The target is a DNA-binding response regulator of the OmpR family from Dyella. The site considered here comprises a short helix, the loop and strand that follow it, and one face of the C-terminal helix.

Target sequence: MLVVEDRAELRDSLRFLIERHGHEVLLAASAEEGLAVLRARPDVSLLLTDIGLPGLDGWGLARQARVLRGQLPVIYMSGHAGAEWQAQGVPDSAFLAKPFAMDDLLGWMKALLGAAR

The binder is an antibody Fv with this starting sequence: VH: EVQLVQSGAEVKKPGASVKVSCKASGYTFTDYEMHWVRQAPGQGLEWIGGIVPDSGRTKYRQKFQGRVTMTADTSTSTVYMELSSLRSEDTAVYYCARLDYDPYGLRGYNYLGVWGQGTLVTVSS VL: DVQVTQSPSSLSASVGDRVTITCRSSQSLQGILGKGYLSWYLHKPGKAPQLLIYEGSSRFSGVPDRFSGSGSGTDFTLTISSLQPEDFATYYCMQSYEPPYTFGQGTKVEIK

Predicted starting complex, target first:
Amino acid sequence: MLVVEDRAELRDSLRFLIERHGHEVLLAASAEEGLAVLRARPDVSLLLTDIGLPGLDGWGLARQARVLRGQLPVIYMSGHAGAEWQAQGVPDSAFLAKPFAMDDLLGWMKALLGAAR
Amino acid sequence: EVQLVQSGAEVKKPGASVKVSCKASGYTFTDYEMHWVRQAPGQGLEWIGGIVPDSGRTKYRQKFQGRVTMTADTSTSTVYMELSSLRSEDTAVYYCARLDYDPYGLRGYNYLGVWGQGTLVTVSS
Amino acid sequence: DVQVTQSPSSLSASVGDRVTITCRSSQSLQGILGKGYLSWYLHKPGKAPQLLIYEGSSRFSGVPDRFSGSGSGTDFTLTISSLQPEDFATYYCMQSYEPPYTFGQGTKVEIK
């Protein structure tokens, strides 16, 4: 899976926890870097992205990722989403409000990776 | 209790404008989009558009683009829909409705769960 | 834009009858977890529309269990298992996959 998060401490923490649960994690610090990973790795099965990214934001990243990979599962992370997630989120995406429990992230990963098969 | 209360009936002449209000209560106003739906006499339900109350972001059905304006006042928890250049075909009951969704679900599983009582707008010469 | 078409446009039925209304969309409304981007509404003259079914098949709170939704992909069905006097109304499906959200043209259920 691909994790896009500009804060290094959170990015490293997510990698550690997700890898402990048996998933290969690719990292990006920006939307542009994330798109480059998606082009290079056709085996990326899920995008986890922060919304507040420098430059292109997480909303824009997910839209472009879906142009590249039309069924790619997406999970957004943000402090607030509510109606904006309904307005700007890609279809069938999930949302995690910060701070979120790791069990909530793992639950969504399981559901979305299972459904993509 | 979630409630949407609309302004009263309006009678307008062709070419005028109308502004219908929808006051929300019983929930966090900025957590849900507000949408507008109308029904003209003898016709089905017709979606007009919607607004994200916090950002003011709007989406309108193409046939209303340029004639409809939706605004929100977060201090009073009220959404407004203004329709300009009125024609007799705009005679309808106008409803506001909250776009409900499961915050613990997936994006796009939404529905119009709560409706205002409706506002009759009559356009006649 | 996603279009939805209801069938039939009207029907006559008696109390106790089983009634079936269909809604067909111009593209799949099937979500990744198997739920539908389609909802069903009941509308009586002089009253606001009322939500009956959301997510294709989920009954809204307070809706009697004689109402059920089913279907997947492009084809969705509202079933009333035993029609009651209060069920004579016009029924609408709505797609909410993407704006503009669109209603079917309606199905008027009349007393026979």

Every structure and binding effect described here is computed, and none is measured. Binder residues carry the prefix H: or L: for the heavy or light chain, while target residues have no prefix. Numbering is sequential along each chain rather than following an antibody scheme.

In the starting model, CDR-H2 meets Glu84 on the short helix, CDR-H3 lies along Trp85, Gln86 and the following loop, and the light chain covers Pro91 and Asp92.

## Variant 1: L:Pro99→Leu

For L:Pro99→Leu, the model predicts impaired binding to the target. Neither residue holds a steady target contact from this CDR-L3 position, so the contacts do not explain the loss. Proline restricts the backbone, and removing it may loosen the loop in this setting. The starting design is retained.

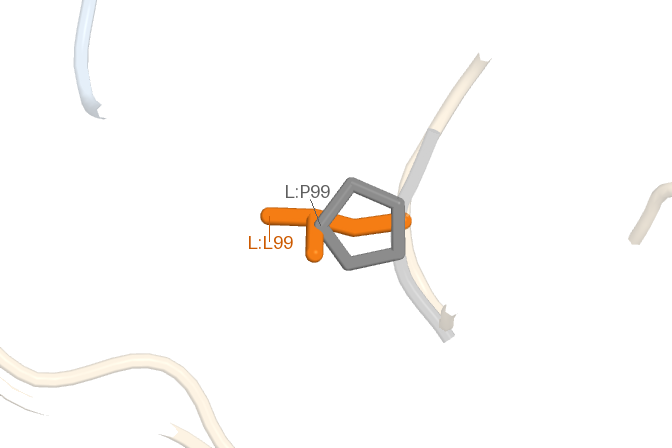
The site of L:Pro99→Leu, with the old side chain gray and the new one orange; target residues, blue in the close-ups, are too distant to appear here. Each close-up shows one of several predicted models, with close polar atoms joined by dashes; only those that persist from model to model count as bonds in the text.

## Variant 2: H:Tyr109→Arg

H:Tyr109→Arg leaves this binder's predicted affinity about unchanged. The CDR-H3 tyrosine only grazes Asp92, and the arginine finds no lasting partner, despite the nearby negative charge. Although H:Arg107 gains packing against Ser93, the edit is not carried forward.

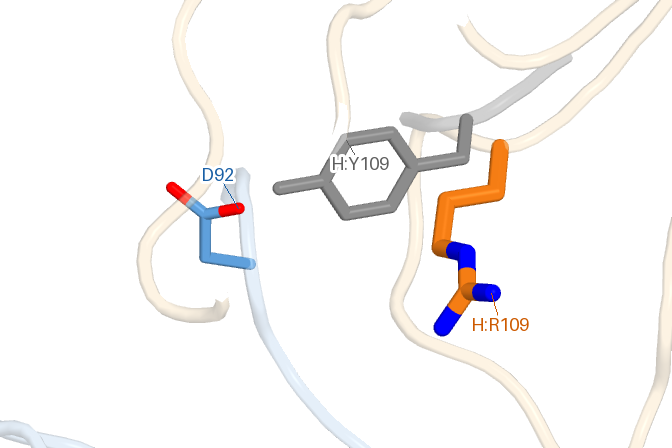
H:Tyr109→Arg, shown with target Asp92.

## Variant 3: H:Tyr104→Arg

With H:Tyr104→Arg in place, the variant is expected to outperform the best design so far. Both side chains merely brush Trp108 from CDR-H3, so no new contact accounts for the gain. One possibility is that a flexible, well-hydrated side chain suits the rim of the interface better than an aromatic ring with little to rest on. The edit is kept.

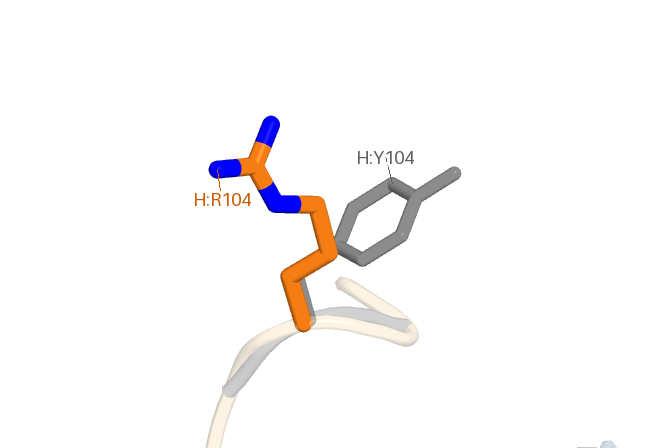
H:Tyr104→Arg, with no target residue near enough to be drawn.

## Variant 4: H:Arg107→Thr

H:Arg107→Thr moves computed binding up relative to the best design so far. The CDR-H3 arginine lies against Trp85, Gln86 and Gly89 and hydrogen-bonds to the backbone of the latter two. Threonine instead hydrogen-bonds to Trp85 and to both the side chain and backbone of Ser93, while nestling against Gln86, Gly89 and Val90. The main-chain hydrogen bonds with Asp92 and Ser93 survive.

Elsewhere, H:Thr30 gains a backbone hydrogen bond with Ala83 and H:Tyr109 settles onto Asp92, while H:Tyr101 leaves Gly82. Threonine probably suits this spot because it offers both a hydroxyl and a methyl group at short range. It joins H:Arg104 in the best design so far.

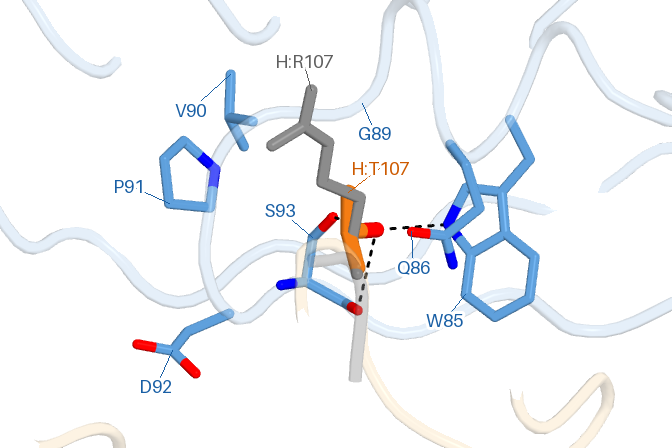
H:Arg107→Thr among target Trp85, Gln86 and residues Gly89 to Ser93.

## Variant 5: H:Arg104→Ser

What H:Arg104→Ser produces in the model is essentially unaltered binding. Serine, like arginine, makes only glancing contact with Trp108. Since a small neutral residue does about as well, the earlier gain here may owe more to removing tyrosine than to adding charge. H:Arg104 stays.

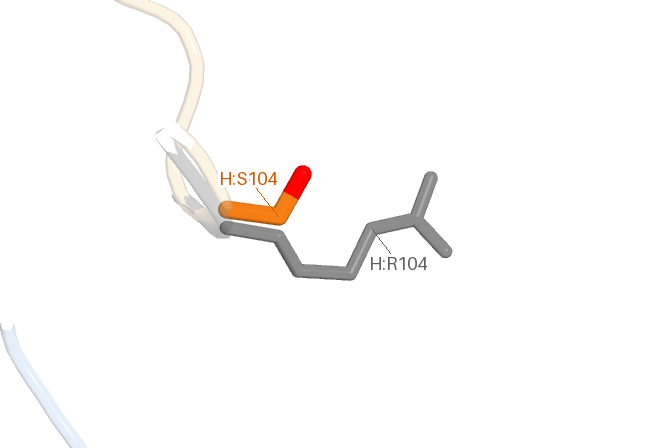
H:Arg104→Ser, with no target residue within drawing range.

## Variant 6: H:Glu33→Met

The predicted effect of H:Glu33→Met on binding is roughly null. In CDR-H1, glutamate only skims Ala83, Gln86 and Ala87, whereas methionine packs against all three and adds a backbone hydrogen bond to Gln86. H:Asp31 also reaches Ala81, and H:Leu99 engages Gln86.

However, H:Thr30 loses its bond with Ala83, and H:Thr107 gives up its packing on Gln86 and its backbone bond with Asp92. The gains and losses appear to cancel, and the edit is not adopted.

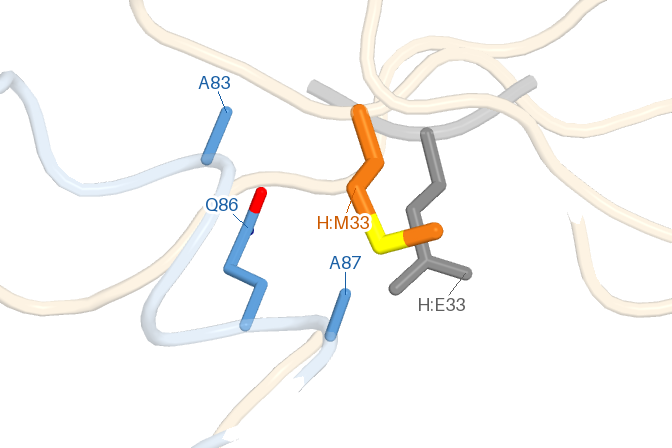
H:Glu33→Met beside target Ala83, Gln86 and Ala87.

## Variant 7: H:Pro53→Phe, H:Gly108→Leu and L:Tyr37→His

For H:Pro53→Phe, H:Gly108→Leu and L:Tyr37→His together, the model predicts severely impaired binding. Beforehand, H:Pro53 in CDR-H2 lightly touches Ala83, the H:Gly108 backbone in CDR-H3 hydrogen-bonds to Gln86, and L:Tyr37 in CDR-L1 hydrogen-bonds to Asp92.

The variant cannot be placed reliably on the target, so its contacts are unknown. Two bulkier side chains could distort the loops, and histidine may fall short of Asp92, but no single edit can be blamed. All three are dropped.

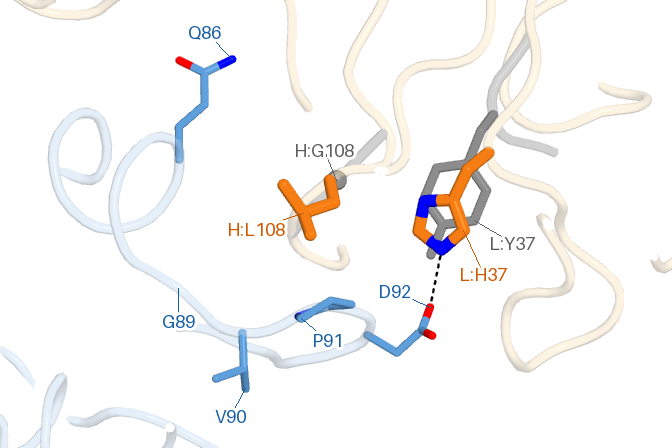
H:Gly108→Leu and L:Tyr37→His, with target Gln86 and residues Gly89 to Asp92.

## Variant 8: H:Tyr109→Arg

If H:Tyr109→Arg is made now, the best design so far is expected to remain the better binder. In this background the tyrosine both packs against Asp92 and hydrogen-bonds to it, while arginine only grazes Gln86. H:Thr107 also loses its hydrogen bond to Trp85, its contact with Val90 and its backbone bond with Asp92.

The same edit is neutral in variant 2, probably because the tyrosine there has little to give up. Here H:Tyr109 is retained.

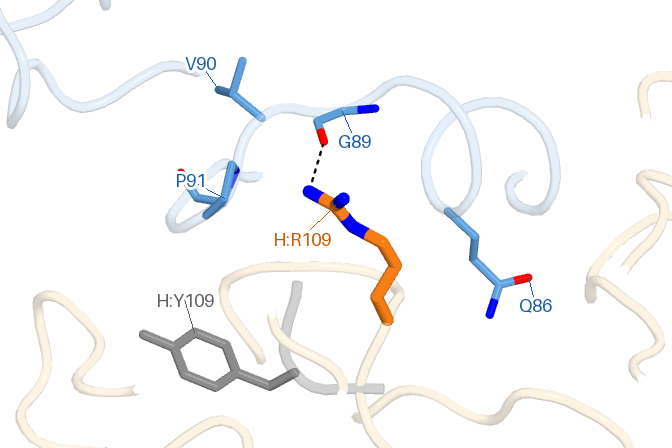
H:Tyr109→Arg, with the old binder laid onto the new pose, near target Gln86, Gly89, Val90 and Pro91.

## Variant 9: H:Gly108→Thr

H:Gly108→Thr sends computed binding sharply down from the best design so far. Threonine gains packing against Trp85, but the glycine's backbone hydrogen bond to Gln86 disappears, and neighbouring H:Thr107 loses its bond to Trp85 and its packing on Gln86 and Val90. New contacts to Gln86 from H:Glu33 and H:Leu99 do not compensate.

A β-branched residue probably cannot follow the close-fitting loop path that glycine allows. The glycine stays.

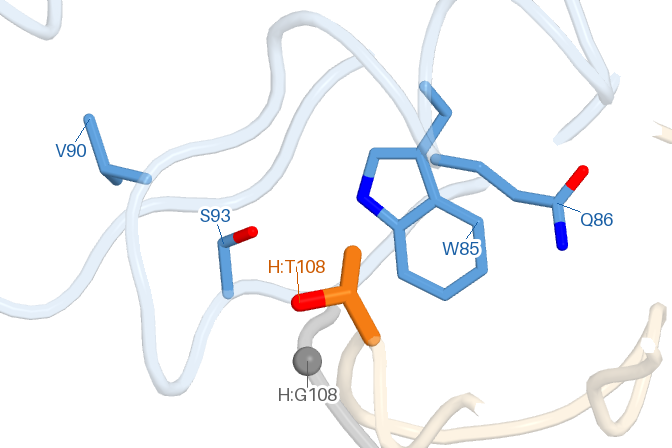
H:Gly108→Thr with target Trp85, Gln86, Val90 and Ser93.

## Variant 10: H:Tyr101→Leu, H:Tyr109→Arg and H:Asn110→Trp

What H:Tyr101→Leu, H:Tyr109→Arg and H:Asn110→Trp produce is much weaker predicted binding. Before these CDR-H3 edits, H:Tyr101 rests on Trp85 and Gln86, H:Tyr109 holds Asp92, and H:Asn110 brushes Gln86. Afterwards the model finds no trustworthy arrangement of the complex.

H:Tyr109→Arg is already unfavorable alone in this background. Losing a second ring and crowding tryptophan beside Gln86 may add to the damage, though their shares cannot be separated. None is kept.

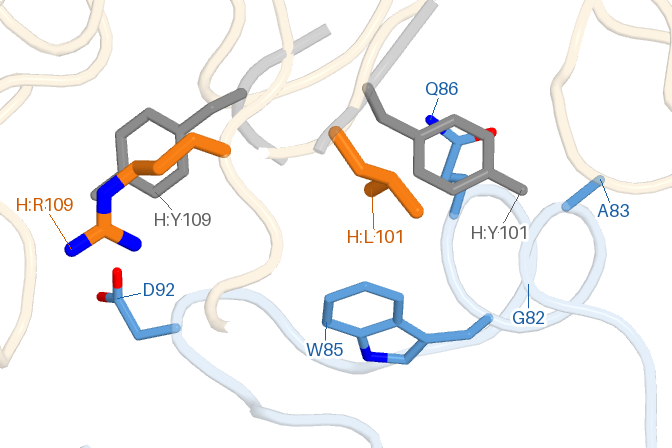
H:Tyr101→Leu and H:Tyr109→Arg, with target Gly82, Ala83, Trp85, Gln86 and Asp92.

## Variant 11: H:Glu33→Met, H:Thr107→Arg and H:Tyr109→Arg

The combined effect of H:Glu33→Met, H:Thr107→Arg and H:Tyr109→Arg on predicted binding is favorable. Methionine turns marginal contact with Ala83, Gln86 and Ala87 into packing, as suits an alanine-rich helix face. The restored H:Arg107 trades threonine's hydrogen bonds to Trp85 and Ser93 for bonds to the Gln86 and Gly89 backbone, and again lies against Trp85. H:Arg109 gives up the tyrosine's hold on Asp92 without finding another partner.

Packing also appears between H:Arg57 and Glu84, H:Leu99 and Gln86, and H:Tyr101 and Gly82, while backbone bonds from H:Thr30 and H:Gly108 are lost. None of these edits is favored in its single comparisons, so the benefit seems to depend on the combination. All three are carried forward.

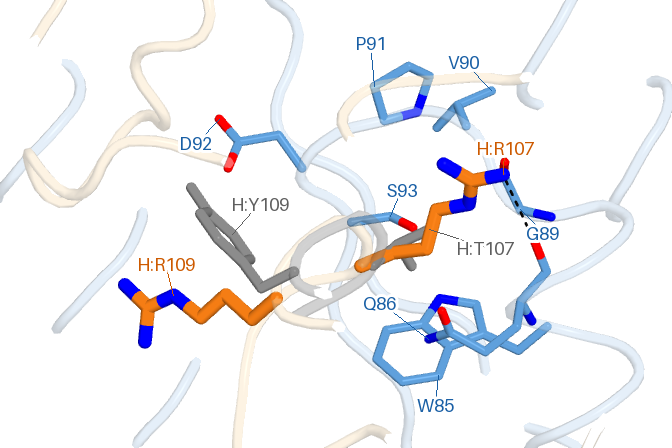
H:Thr107→Arg and H:Tyr109→Arg, with target Trp85, Gln86 and residues Gly89 to Ser93.

## Variant 12: L:Pro99→Leu

For L:Pro99→Leu, the model now predicts improved binding. Proline still has no steady target contact, but leucine reaches Ala87, pairing a nonpolar side chain with a methyl group. H:Arg107 gains a hydrogen bond to the Trp85 backbone, while H:Leu106 loses contact with Leu112.

In variant 1 the same leucine finds no partner. The intervening edits, perhaps including H:Met33 beside Ala87, may provide a setting where its packing repays the loss of proline. The edit is kept.

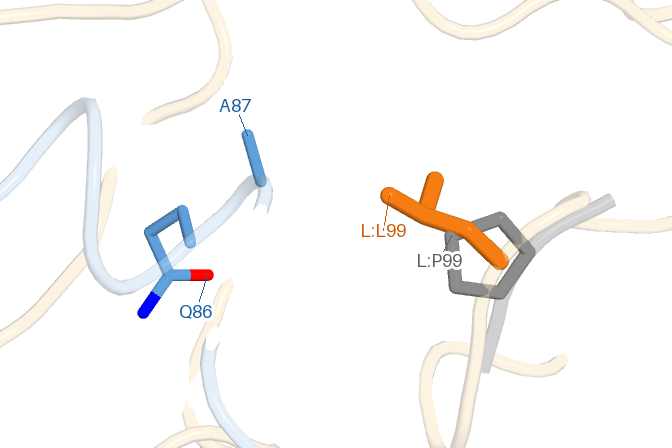
L:Pro99→Leu beside target Gln86 and Ala87.

## Variant 13: H:Ser55→Asn

H:Ser55→Asn keeps the binder's predicted affinity about where it is. Both residues hydrogen-bond to Glu84 from CDR-H2, suggesting that either small donor can serve this carboxylate. H:Leu106 loses its packing against Ser93 at no evident cost. Serine is retained.

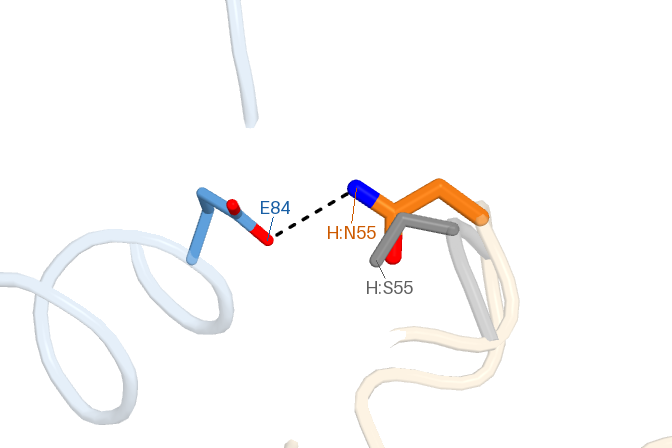
H:Ser55→Asn with target Glu84.

## Variant 14: L:Tyr101→His

With L:Tyr101→His, the variant is expected to roughly match the best design so far. This CDR-L3 tyrosine only brushes Gln86, and histidine makes no lasting contact, so little seems to be at stake. H:Leu106 regains Leu112, but the edit is not adopted.

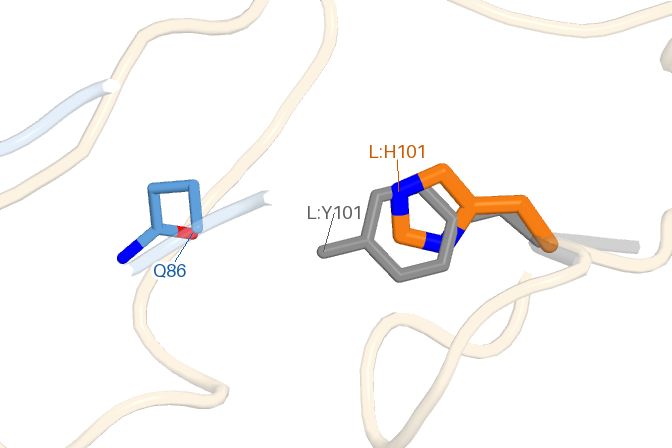
L:Tyr101→His with target Gln86.

## Variant 15: H:Arg57→Lys, H:Tyr101→Thr and H:Arg104→Gln

H:Arg57→Lys, H:Tyr101→Thr and H:Arg104→Gln bring computed binding far below that of the best design so far. In CDR-H2, lysine still touches Gln88 but loses arginine's salt bridge and packing with Glu84, despite having the same charge. Threonine packs against and hydrogen-bonds to Gln86, but gives up tyrosine's contacts with Gly82 and Trp85. Glutamine loses only a faint touch on Trp108.

H:Met33 also leaves Ala83 and H:Arg107 leaves Trp85, although H:Met33 and H:Leu99 gain backbone bonds to Gln86. The lost salt bridge and aromatic ring are plausible causes, but neither is tested alone. The edits are discarded.

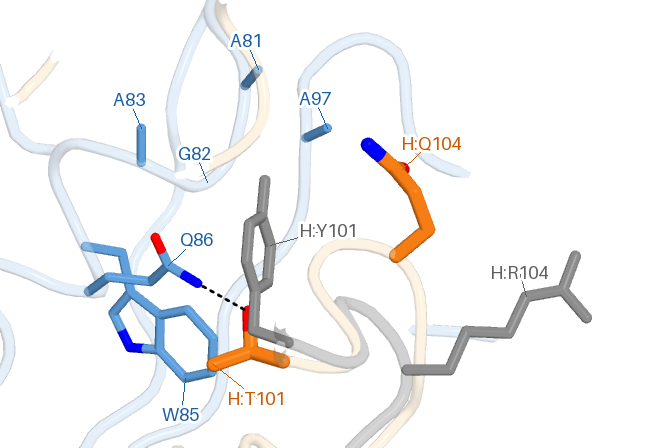
H:Tyr101→Thr and H:Arg104→Gln, with target residues including Gly82, Ala83, Trp85 and Gln86.

## The resulting design and what the target favors

The best design overall is variant 12, which differs from the start by H:Glu33→Met, H:Tyr104→Arg, H:Tyr109→Arg and L:Pro99→Leu. It is predicted to bind far better than the starting design, and its interface is modelled with confidence.

Final sequence: VH: EVQLVQSGAEVKKPGASVKVSCKASGYTFTDYMMHWVRQAPGQGLEWIGGIVPDSGRTKYRQKFQGRVTMTADTSTSTVYMELSSLRSEDTAVYYCARLDYDPRGLRGRNYLGVWGQGTLVTVSS VL: DVQVTQSPSSLSASVGDRVTITCRSSQSLQGILGKGYLSWYLHKPGKAPQLLIYEGSSRFSGVPDRFSGSGSGTDFTLTISSLQPEDFATYYCMQSYELPYTFGQGTKVEIK

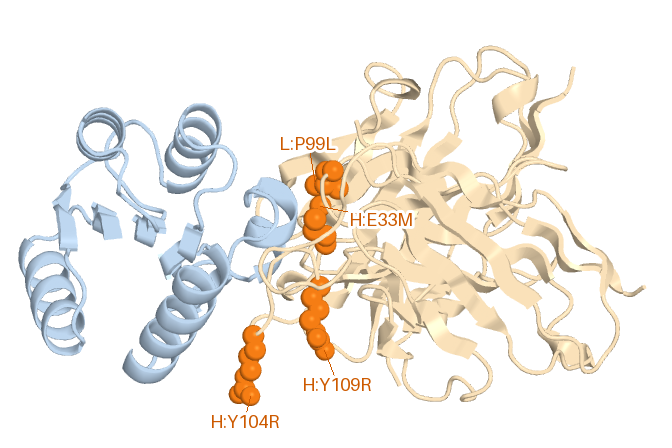
The whole final complex, with the target pale blue, the binder pale orange and the side chains that differ from the start as orange spheres.

The predictions favor a binder that covers the short helix with nonpolar surface while satisfying its polar groups. H:Met33, H:Val52 and L:Leu99 cover Ala83 and Ala87 between them, and the H:Tyr101 ring spans Gly82, Trp85 and Gln86. H:Asn110 hydrogen-bonds to Gln86, while Glu84 is met by H:Arg57 and a small donor, serine or asparagine, at H:55.

Along the following loop, the models favor backbone pairing from H:107, with either arginine or threonine supplying further hydrogen bonds according to its neighbours, and glycine at H:108. L:Tyr37 and L:Ile32 hold Asp92, and L:Tyr97 covers Pro91. The aliphatic side chains of H:Leu106, L:Ile32 and L:Leu33 reach the C-terminal helix. At the rim, arginine or serine is preferred to tyrosine at H:104.

The predictions argue against adding bulk at H:108, removing H:Tyr109 on its own while it holds Asp92, and making combined edits that strip away the H:Tyr101 ring and the Glu84 salt bridge. They also favor judging each edit in its context: H:Met33 and H:Arg109 help only as part of a set with H:Arg107, and L:Leu99 helps only in the background where it reaches Ala87.